# Substitutions in a nanobody against a nucleotidyltransferase domain

The starting design was a 124-residue nanobody that had no reliably predicted position on its target, a nucleotidyltransferase domain-containing protein from Candidatus Chrysopegis kryptomonas. All structures and outcomes here were computed, and none was tested by experiment.

Target sequence: MVRKWKWELYLNSIEKLAIEKLKNELLKIDGVVKVILFGSKVRGDFPRKSSIKSGESDIDILIIIEDLSSKDAVIKCVSEIELEYDIVLSPVIYTLKEYETNLKLKSPFFERIENEGISLL

Starting nanobody: QVQLVESGGGLVQPGGSLRLSCAASGFTDSIRVTAWFRQAPGKEREGVSWLYDGILGTTYVDSVKDRFTISRHNANNTVYLQMNMLKPEDTAIYYCAARKRLSLNLDPSKFEYWGQGTQVTVSS

Folding the sequences together gives this model.
Amino acid sequence: MVRKWKWELYLNSIEKLAIEKLKNELLKIDGVVKVILFGSKVRGDFPRKSSIKSGESDIDILIIIEDLSSKDAVIKCVSEIELEYDIVLSPVIYTLKEYETNLKLKSPFFERIENEGISLL
Amino acid sequence: QVQLVESGGGLVQPGGSLRLSCAASGFTDSIRVTAWFRQAPGKEREGVSWLYDGILGTTYVDSVKDRFTISRHNANNTVYLQMNMLKPEDTAIYYCAARKRLSLNLDPSKFEYWGQGTQVTVSS
């Protein structure tokens, strides 16, 4: 409950609908094990008005899959949501093994995800 | 070739405790998720708790969180569900289930292996 409320702070109404649909469709894909929203839509640090509007920023999503056998289904799912809702999604797809390795190494990207990411599932 | 056998069900008073066991046998190396489901009379089968292989841990539905604990004992290939502070609404047939692939999808239709179930009745 609280996590859903927090990640909605910087999404417009179309983006919220798209993310709910994406969550439901990703749940149907075997091998999807984490889905994490991150980046500017979580932090609220959009570019200045003169360049880019909030509603035009990408929605950054980390998707962890058990292994590569799910990758094509995930890419297809994300693309279908982009087309249906006319939005831009920026998926970052890692395998569970890659995720575990990066956590052990404390890579800067994964440290940021651990600090600011919001689990959608 | 995976067989699941539940045990530990019975009649208990409100506020009481039971521990359910799910013993797995056969080719168990392929199991990635073990779960407890339950089905109350006239209702659809619903998930209760899940134990994921690896670092993903355990998950509980909100209605049993802090009362139920799922755990695994590797030496005997058994998964347990410790049920505390039982309420009449916990009355159901409890099923152990397992599947071969990690997934966030907890729909019963995605689970390949099922036990026969054990009755839990919470009544004064």

Residues are numbered sequentially along each chain, without an antibody numbering scheme. Each step altered the nanobody and was compared with the reference, the best design up to that point.

## Step 1: R101T and S103N

Arg101 and Ser103, in the binding loop CDR3, had no assignable contacts and became threonine and asparagine. The pair ranked worse. The nanobody remained unplaced, so neither effect could be traced.

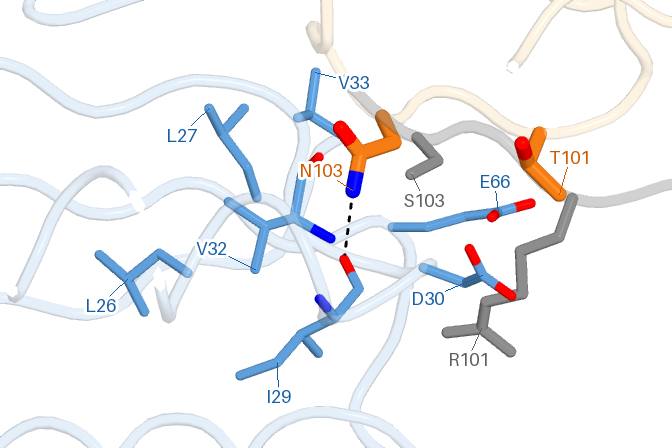
R101T and S103N near target Leu27, Asp30, Val33 and Glu66, with old side chains gray, new ones orange and target residues blue. The close-ups each come from a single predicted structure, whose polar contacts are dashed; the discussion ignores those that don't recur across predictions.

## Step 2: N105L

Leucine replaced the polar Asn105 of CDR3, whose partners were unknown. The calculation disfavored the substitution, and no dependable pose emerged to explain why.

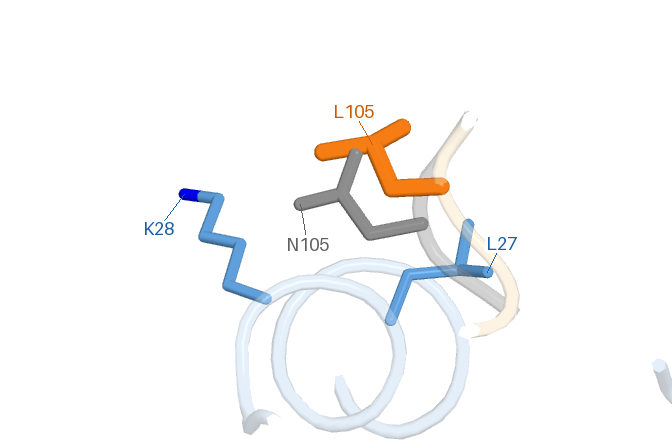
N105L beside target Leu27 and Lys28.

## Step 3: N105R

The same asparagine became a long, positively charged arginine. This was predicted to impair binding. As with leucine, the position of the nanobody stayed uncertain.

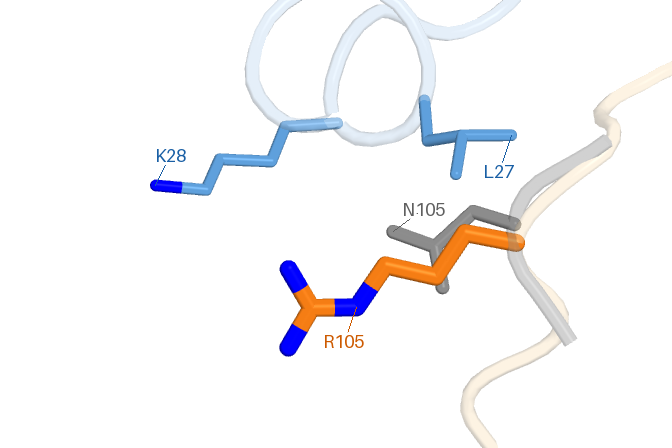
N105R beside target Leu27 and Lys28.

## Step 4: L102E

Leu102, also without established partners, was exchanged for glutamate. The variant ranked worse. Adding this negative charge to CDR3 left the pose unresolved.

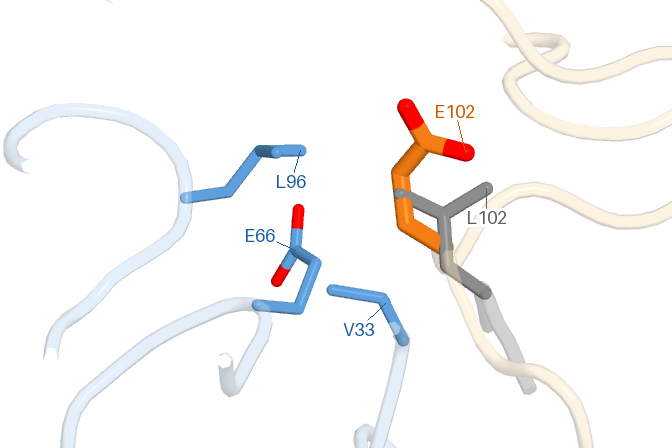
L102E near target Val33, Glu66 and Leu96.

## Step 5: L104F

Leu104 of CDR3, its contacts likewise undefined, was enlarged to phenylalanine. The aromatic ring was disfavored, with no trustworthy structure to suggest a cause.

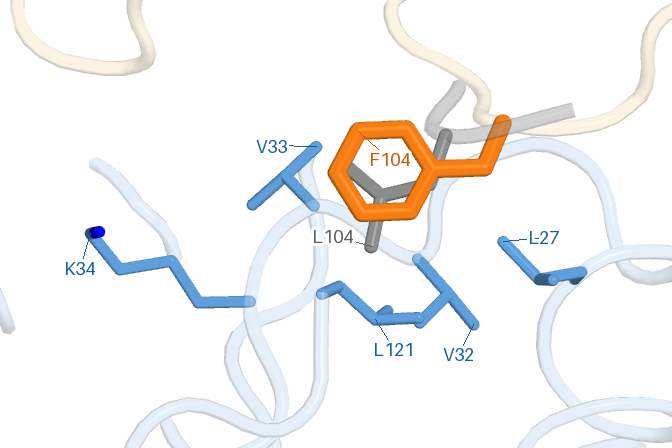
L104F near target Leu27, Val32, Val33 and Leu121.

## Step 6: L102R

The still unplaced Leu102 was next replaced by arginine. The calculation strongly favored this substitution, and the variant became the reference.

A credible pose appeared. Arg102 formed a salt bridge with Glu66 in a target loop and lay against both that residue and the helical Leu96. Arginine probably suited the spot because its hydrocarbon stem can pack while its tip pairs with an acid. Leucine offers only the packing, and glutamate brings the opposite charge.

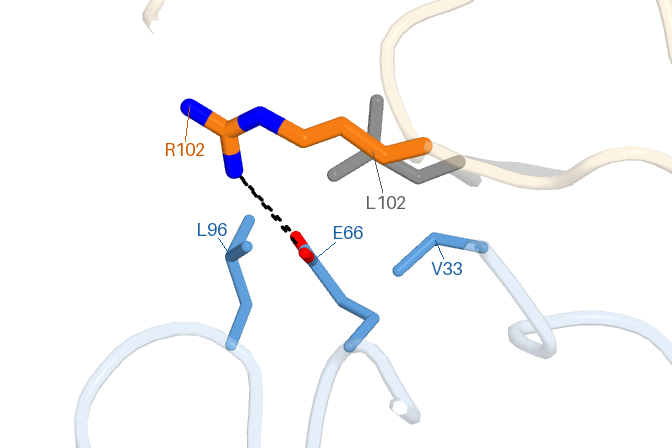
L102R near target Val33, Glu66 and Leu96.

## Step 7: R99S and R101Y

Two CDR3 arginines were replaced together, by serine and tyrosine. Both had formed salt bridges with target Asp30, and Arg101 had also paired with target Asp67 and hydrogen-bonded to Ser69 and Ser70. The variant ranked far worse and had no reliable pose. Removing positive charge opposite acidic loops was a likely cause, though the two effects could not be separated.

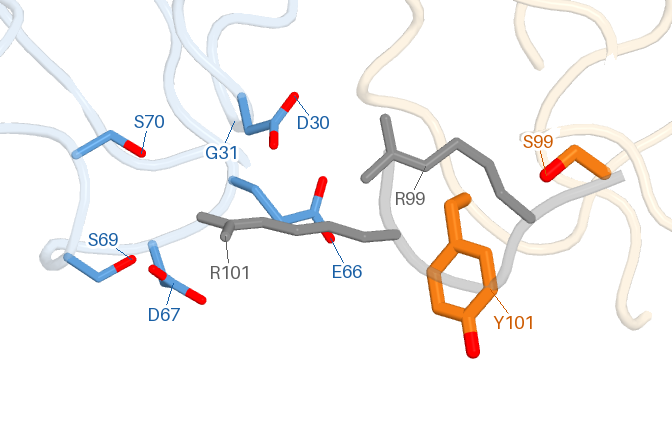
R101Y and R99S near target Asp30, Glu66, Asp67, Ser69 and Ser70.

## Step 8: R99N and N105E

Arg99, the partner of target Asp30, became asparagine, while Asn105, hydrogen-bonded to the backbone of target Lys28, became glutamate. Together they were predicted to impair binding severely. The pose became uncertain, perhaps from the lost salt bridge, from an added acid near Asp30, or from both.

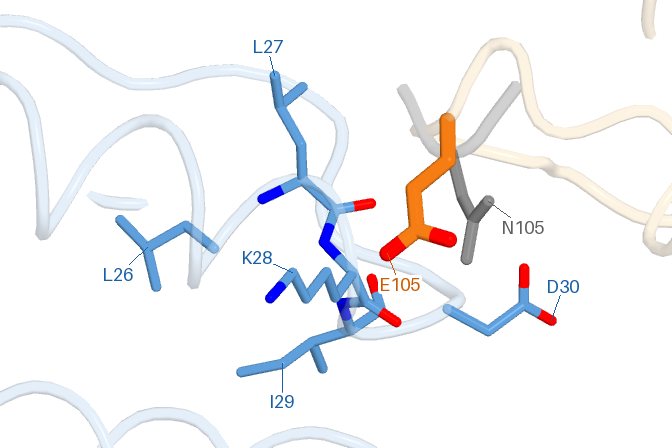
N105E laid onto the earlier design's pose, near target Leu27, Lys28 and Asp30.

## Step 9: R99Y

Tyrosine alone now replaced Arg99, removing its salt bridge with target Asp30. The result was strongly disfavored.

Tyr99 of the nanobody still touched Asp30 and hydrogen-bonded to it, and Arg101 and Arg102 gained interactions with target Glu66. However, Ser103 lost its packing on Asp30, and Asn105 its bond to the target's Lys28 backbone. A neutral hydrogen bond was apparently a poor substitute for the charge pair.

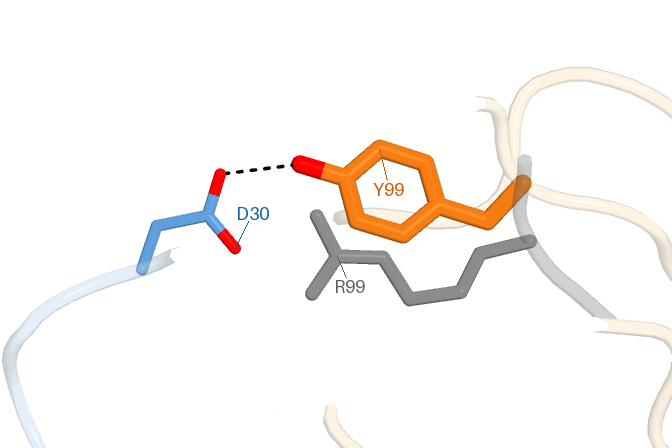
R99Y beside target Asp30.

## Step 10: R101A

Arg101, which linked target Asp30, Asp67, Ser69 and Ser70, was shortened to alanine. The variant ranked far below the reference. Ala101 made no persistent target contact, suggesting that arginine's reach, charge and hydrogen-bond donors were needed to join these polar groups.

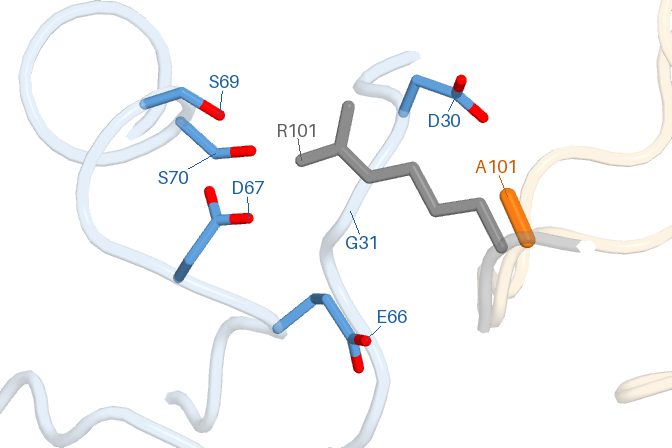
R101A near target Asp30, Asp67, Ser69 and Ser70.

## Step 11: R101F and R102K

Phenylalanine replaced Arg101 in that same network, and lysine replaced Arg102 against target Glu66 and Leu96. Predicted binding suffered greatly, and the nanobody could no longer be placed. Given step 10, losing Arg101 might have been enough, so the suitability of lysine at 102 remained open.

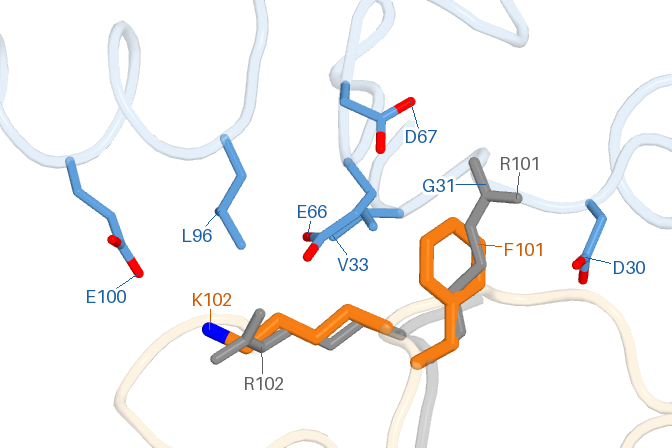
R101F and R102K near target Asp30, Glu66, Asp67, Leu96 and Glu100.

## Step 12: D53E and F111Y

Asp53 in CDR2 was lengthened to glutamate, and Phe111 in CDR3 gained a hydroxyl as tyrosine. Neither original residue consistently touched the target. The pair ranked better and was carried into the new reference.

The new residues made no lasting contact either. Elsewhere, nanobody Trp50 met target Leu121, and Tyr52 packed against target Val33 and hydrogen-bonded to its backbone. Nanobody Ile55 left target Tyr99, Leu56 left Val33, and Arg101 lost its bridge to Asp67. The benefit was presumably indirect and could not be assigned to either substitution.

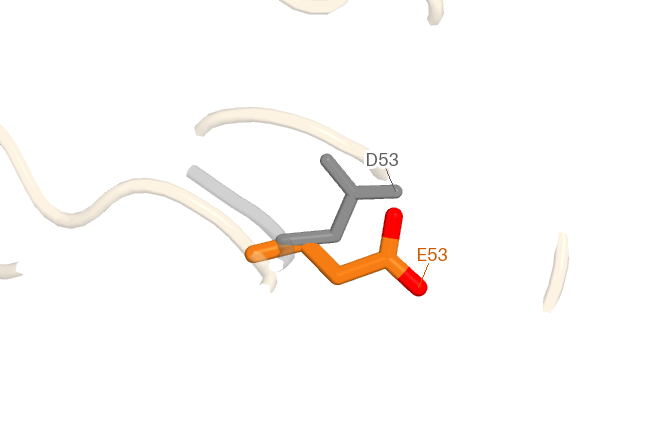
D53E, with no target residue close enough to be drawn.

## Step 13: S103I and N105W

Isoleucine replaced Ser103, which lay against target Gly31, Val33 and Glu66 and hydrogen-bonded to Glu66 and the Gly31 backbone. Tryptophan replaced Asn105, which touched target Lys28 and hydrogen-bonded to Asp30. The calculation strongly disfavored the combination and gave no dependable pose. Bulky hydrophobic groups may have fitted poorly where small polar ones had bonded, but neither was tested alone.

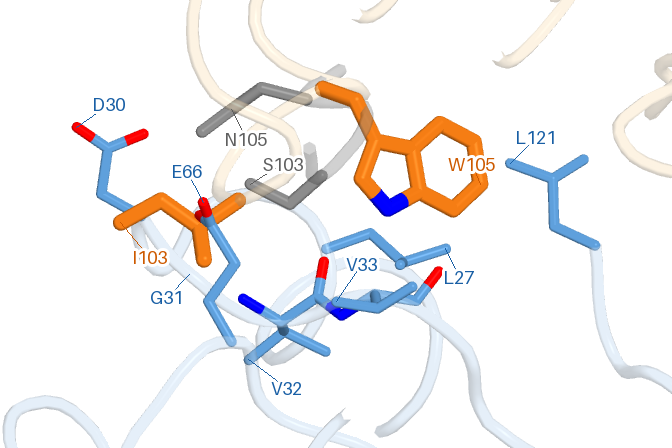
S103I and N105W laid onto the earlier design's pose, near target Leu27, Asp30, Gly31 and Glu66.

## Step 14: R102L

Arg102 was returned to leucine. In this reference it packed against target Glu66 and Leu96, bonded to Glu66 through its backbone, and formed a salt bridge with Glu100. The reversion ranked far worse.

The pose shifted. Leu102 kept the Glu66 contacts and added a backbone bond to target Gly31, but lost Leu96 and Glu100. Nanobody Trp50 and Tyr52 lost their contacts, while Leu56 regained target Val33, Arg101 regained Asp67, and Leu104 bonded to the Val32 backbone. These gains evidently did not compensate, supporting the inference that position 102 needed a long, positive side chain.

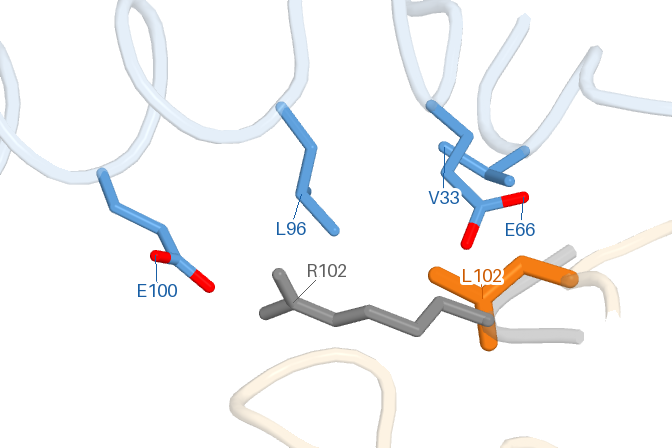
R102L near target Val33, Glu66, Leu96 and Glu100.

## Step 15: R99F

Phenylalanine took the place of Arg99, the salt-bridge partner of target Asp30. A large loss of binding was predicted, and the pose was no longer reliable. Every neutral replacement tried here had fared badly, consistent with a need for positive charge.

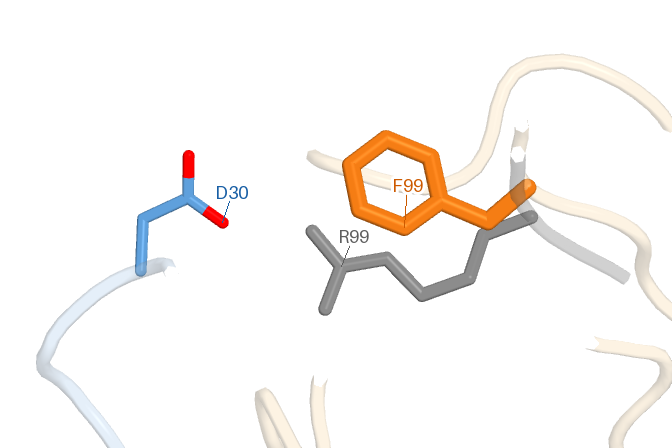
R99F beside target Asp30.

## Step 16: L106R

Leu106 of CDR3 rested against target Asn24 and Leu27 and shared a backbone hydrogen bond with Leu27. Its replacement by arginine was predicted to improve binding, and this variant became the reference.

Arg106 itself had no stable target contact, but the pose shifted. Nanobody Ile55 returned to target Tyr99, Leu56 to Val33 and Arg101 to Asp67, while Trp50 and Tyr52 let go. The new seating may have supplied the benefit, although similar exchanges in step 14 show that such contacts alone did not ensure a gain.

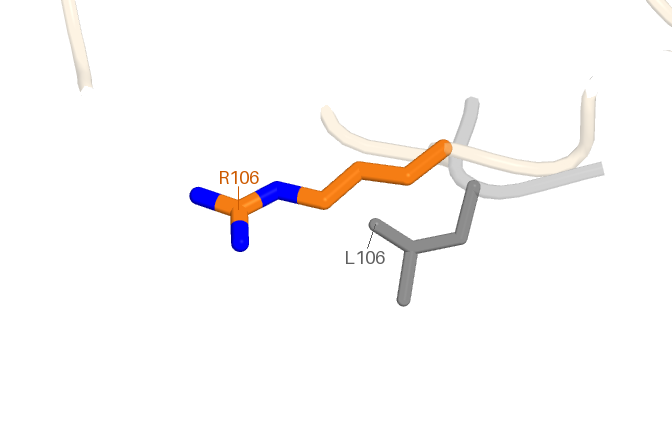
L106R with the old binder laid onto the new pose and no target residue close enough to be drawn.

## Step 17: I55P

Ile55 in CDR2, lying against Tyr99 and Glu100 of a target helix, became proline. The calculation disfavored it. Pro55 touched only Glu100, probably because its compact ring could not reach the tyrosine or constrained the loop.

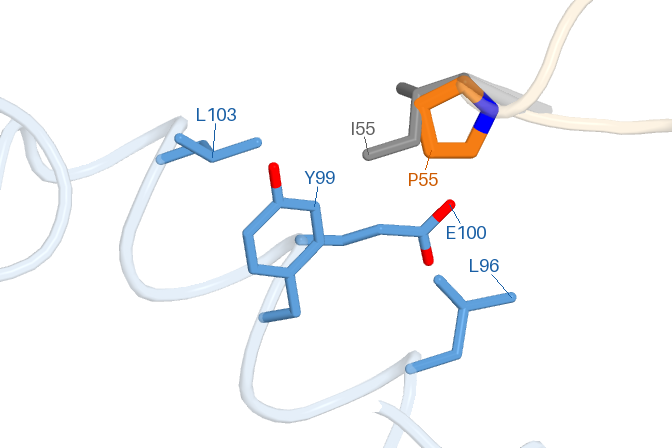
I55P near target Leu96, Tyr99, Glu100 and Leu103.

## The resulting design

The best design was the reference from step 16, carrying D53E, L102R, L106R and F111Y. It ranked far better than the start and had a confidently predicted interface.

Final nanobody: QVQLVESGGGLVQPGGSLRLSCAASGFTDSIRVTAWFRQAPGKEREGVSWLYEGILGTTYVDSVKDRFTISRHNANNTVYLQMNMLKPEDTAIYYCAARKRRSLNRDPSKYEYWGQGTQVTVSS

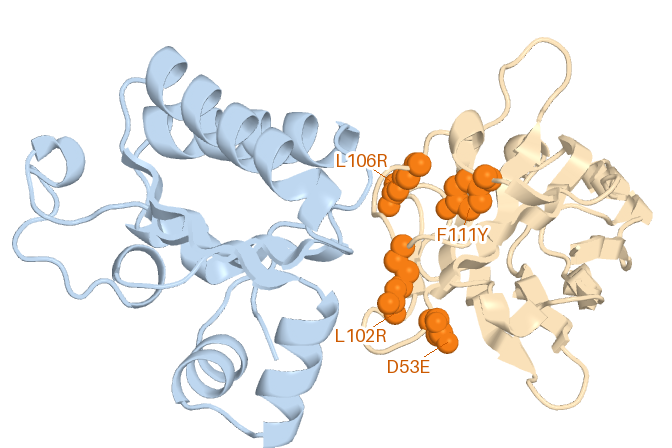
The final complex, with the target pale blue, the nanobody pale orange and side chains that differ from the start as orange spheres.

## What the predictions favor against this target

Above all, the predictions favor CDR3 arginines facing the target's acidic loops. Arg99 paired with Asp30, Arg101 joined Asp30 and Asp67 to Ser69 and Ser70, and Arg102 paired with Glu66 while packing on Leu96. Nanobody Lys110 also lay against Asp30.

Small polar residues appear to suit positions 103 and 105. Ser103 hydrogen-bonded to target Asp30 and the Gly31 backbone, and Asn105 to the backbone of Leu27 and Lys28. Aliphatic side chains supplied packing: nanobody Leu104 against target Leu27, Val33 and Leu121, with a backbone bond to Val32; Leu56 against Val33 and Leu96; and Ile55 against Tyr99 and Glu100. Arg106 and the Glu53 and Tyr111 pair were favored without steady contacts of their own.

The calculations argue against neutral residues at 99 or 101, leucine or glutamate at 102, and proline at 55. They also disfavor bulkier replacements at 103 to 105, though that evidence came from paired substitutions or designs without a reliable pose.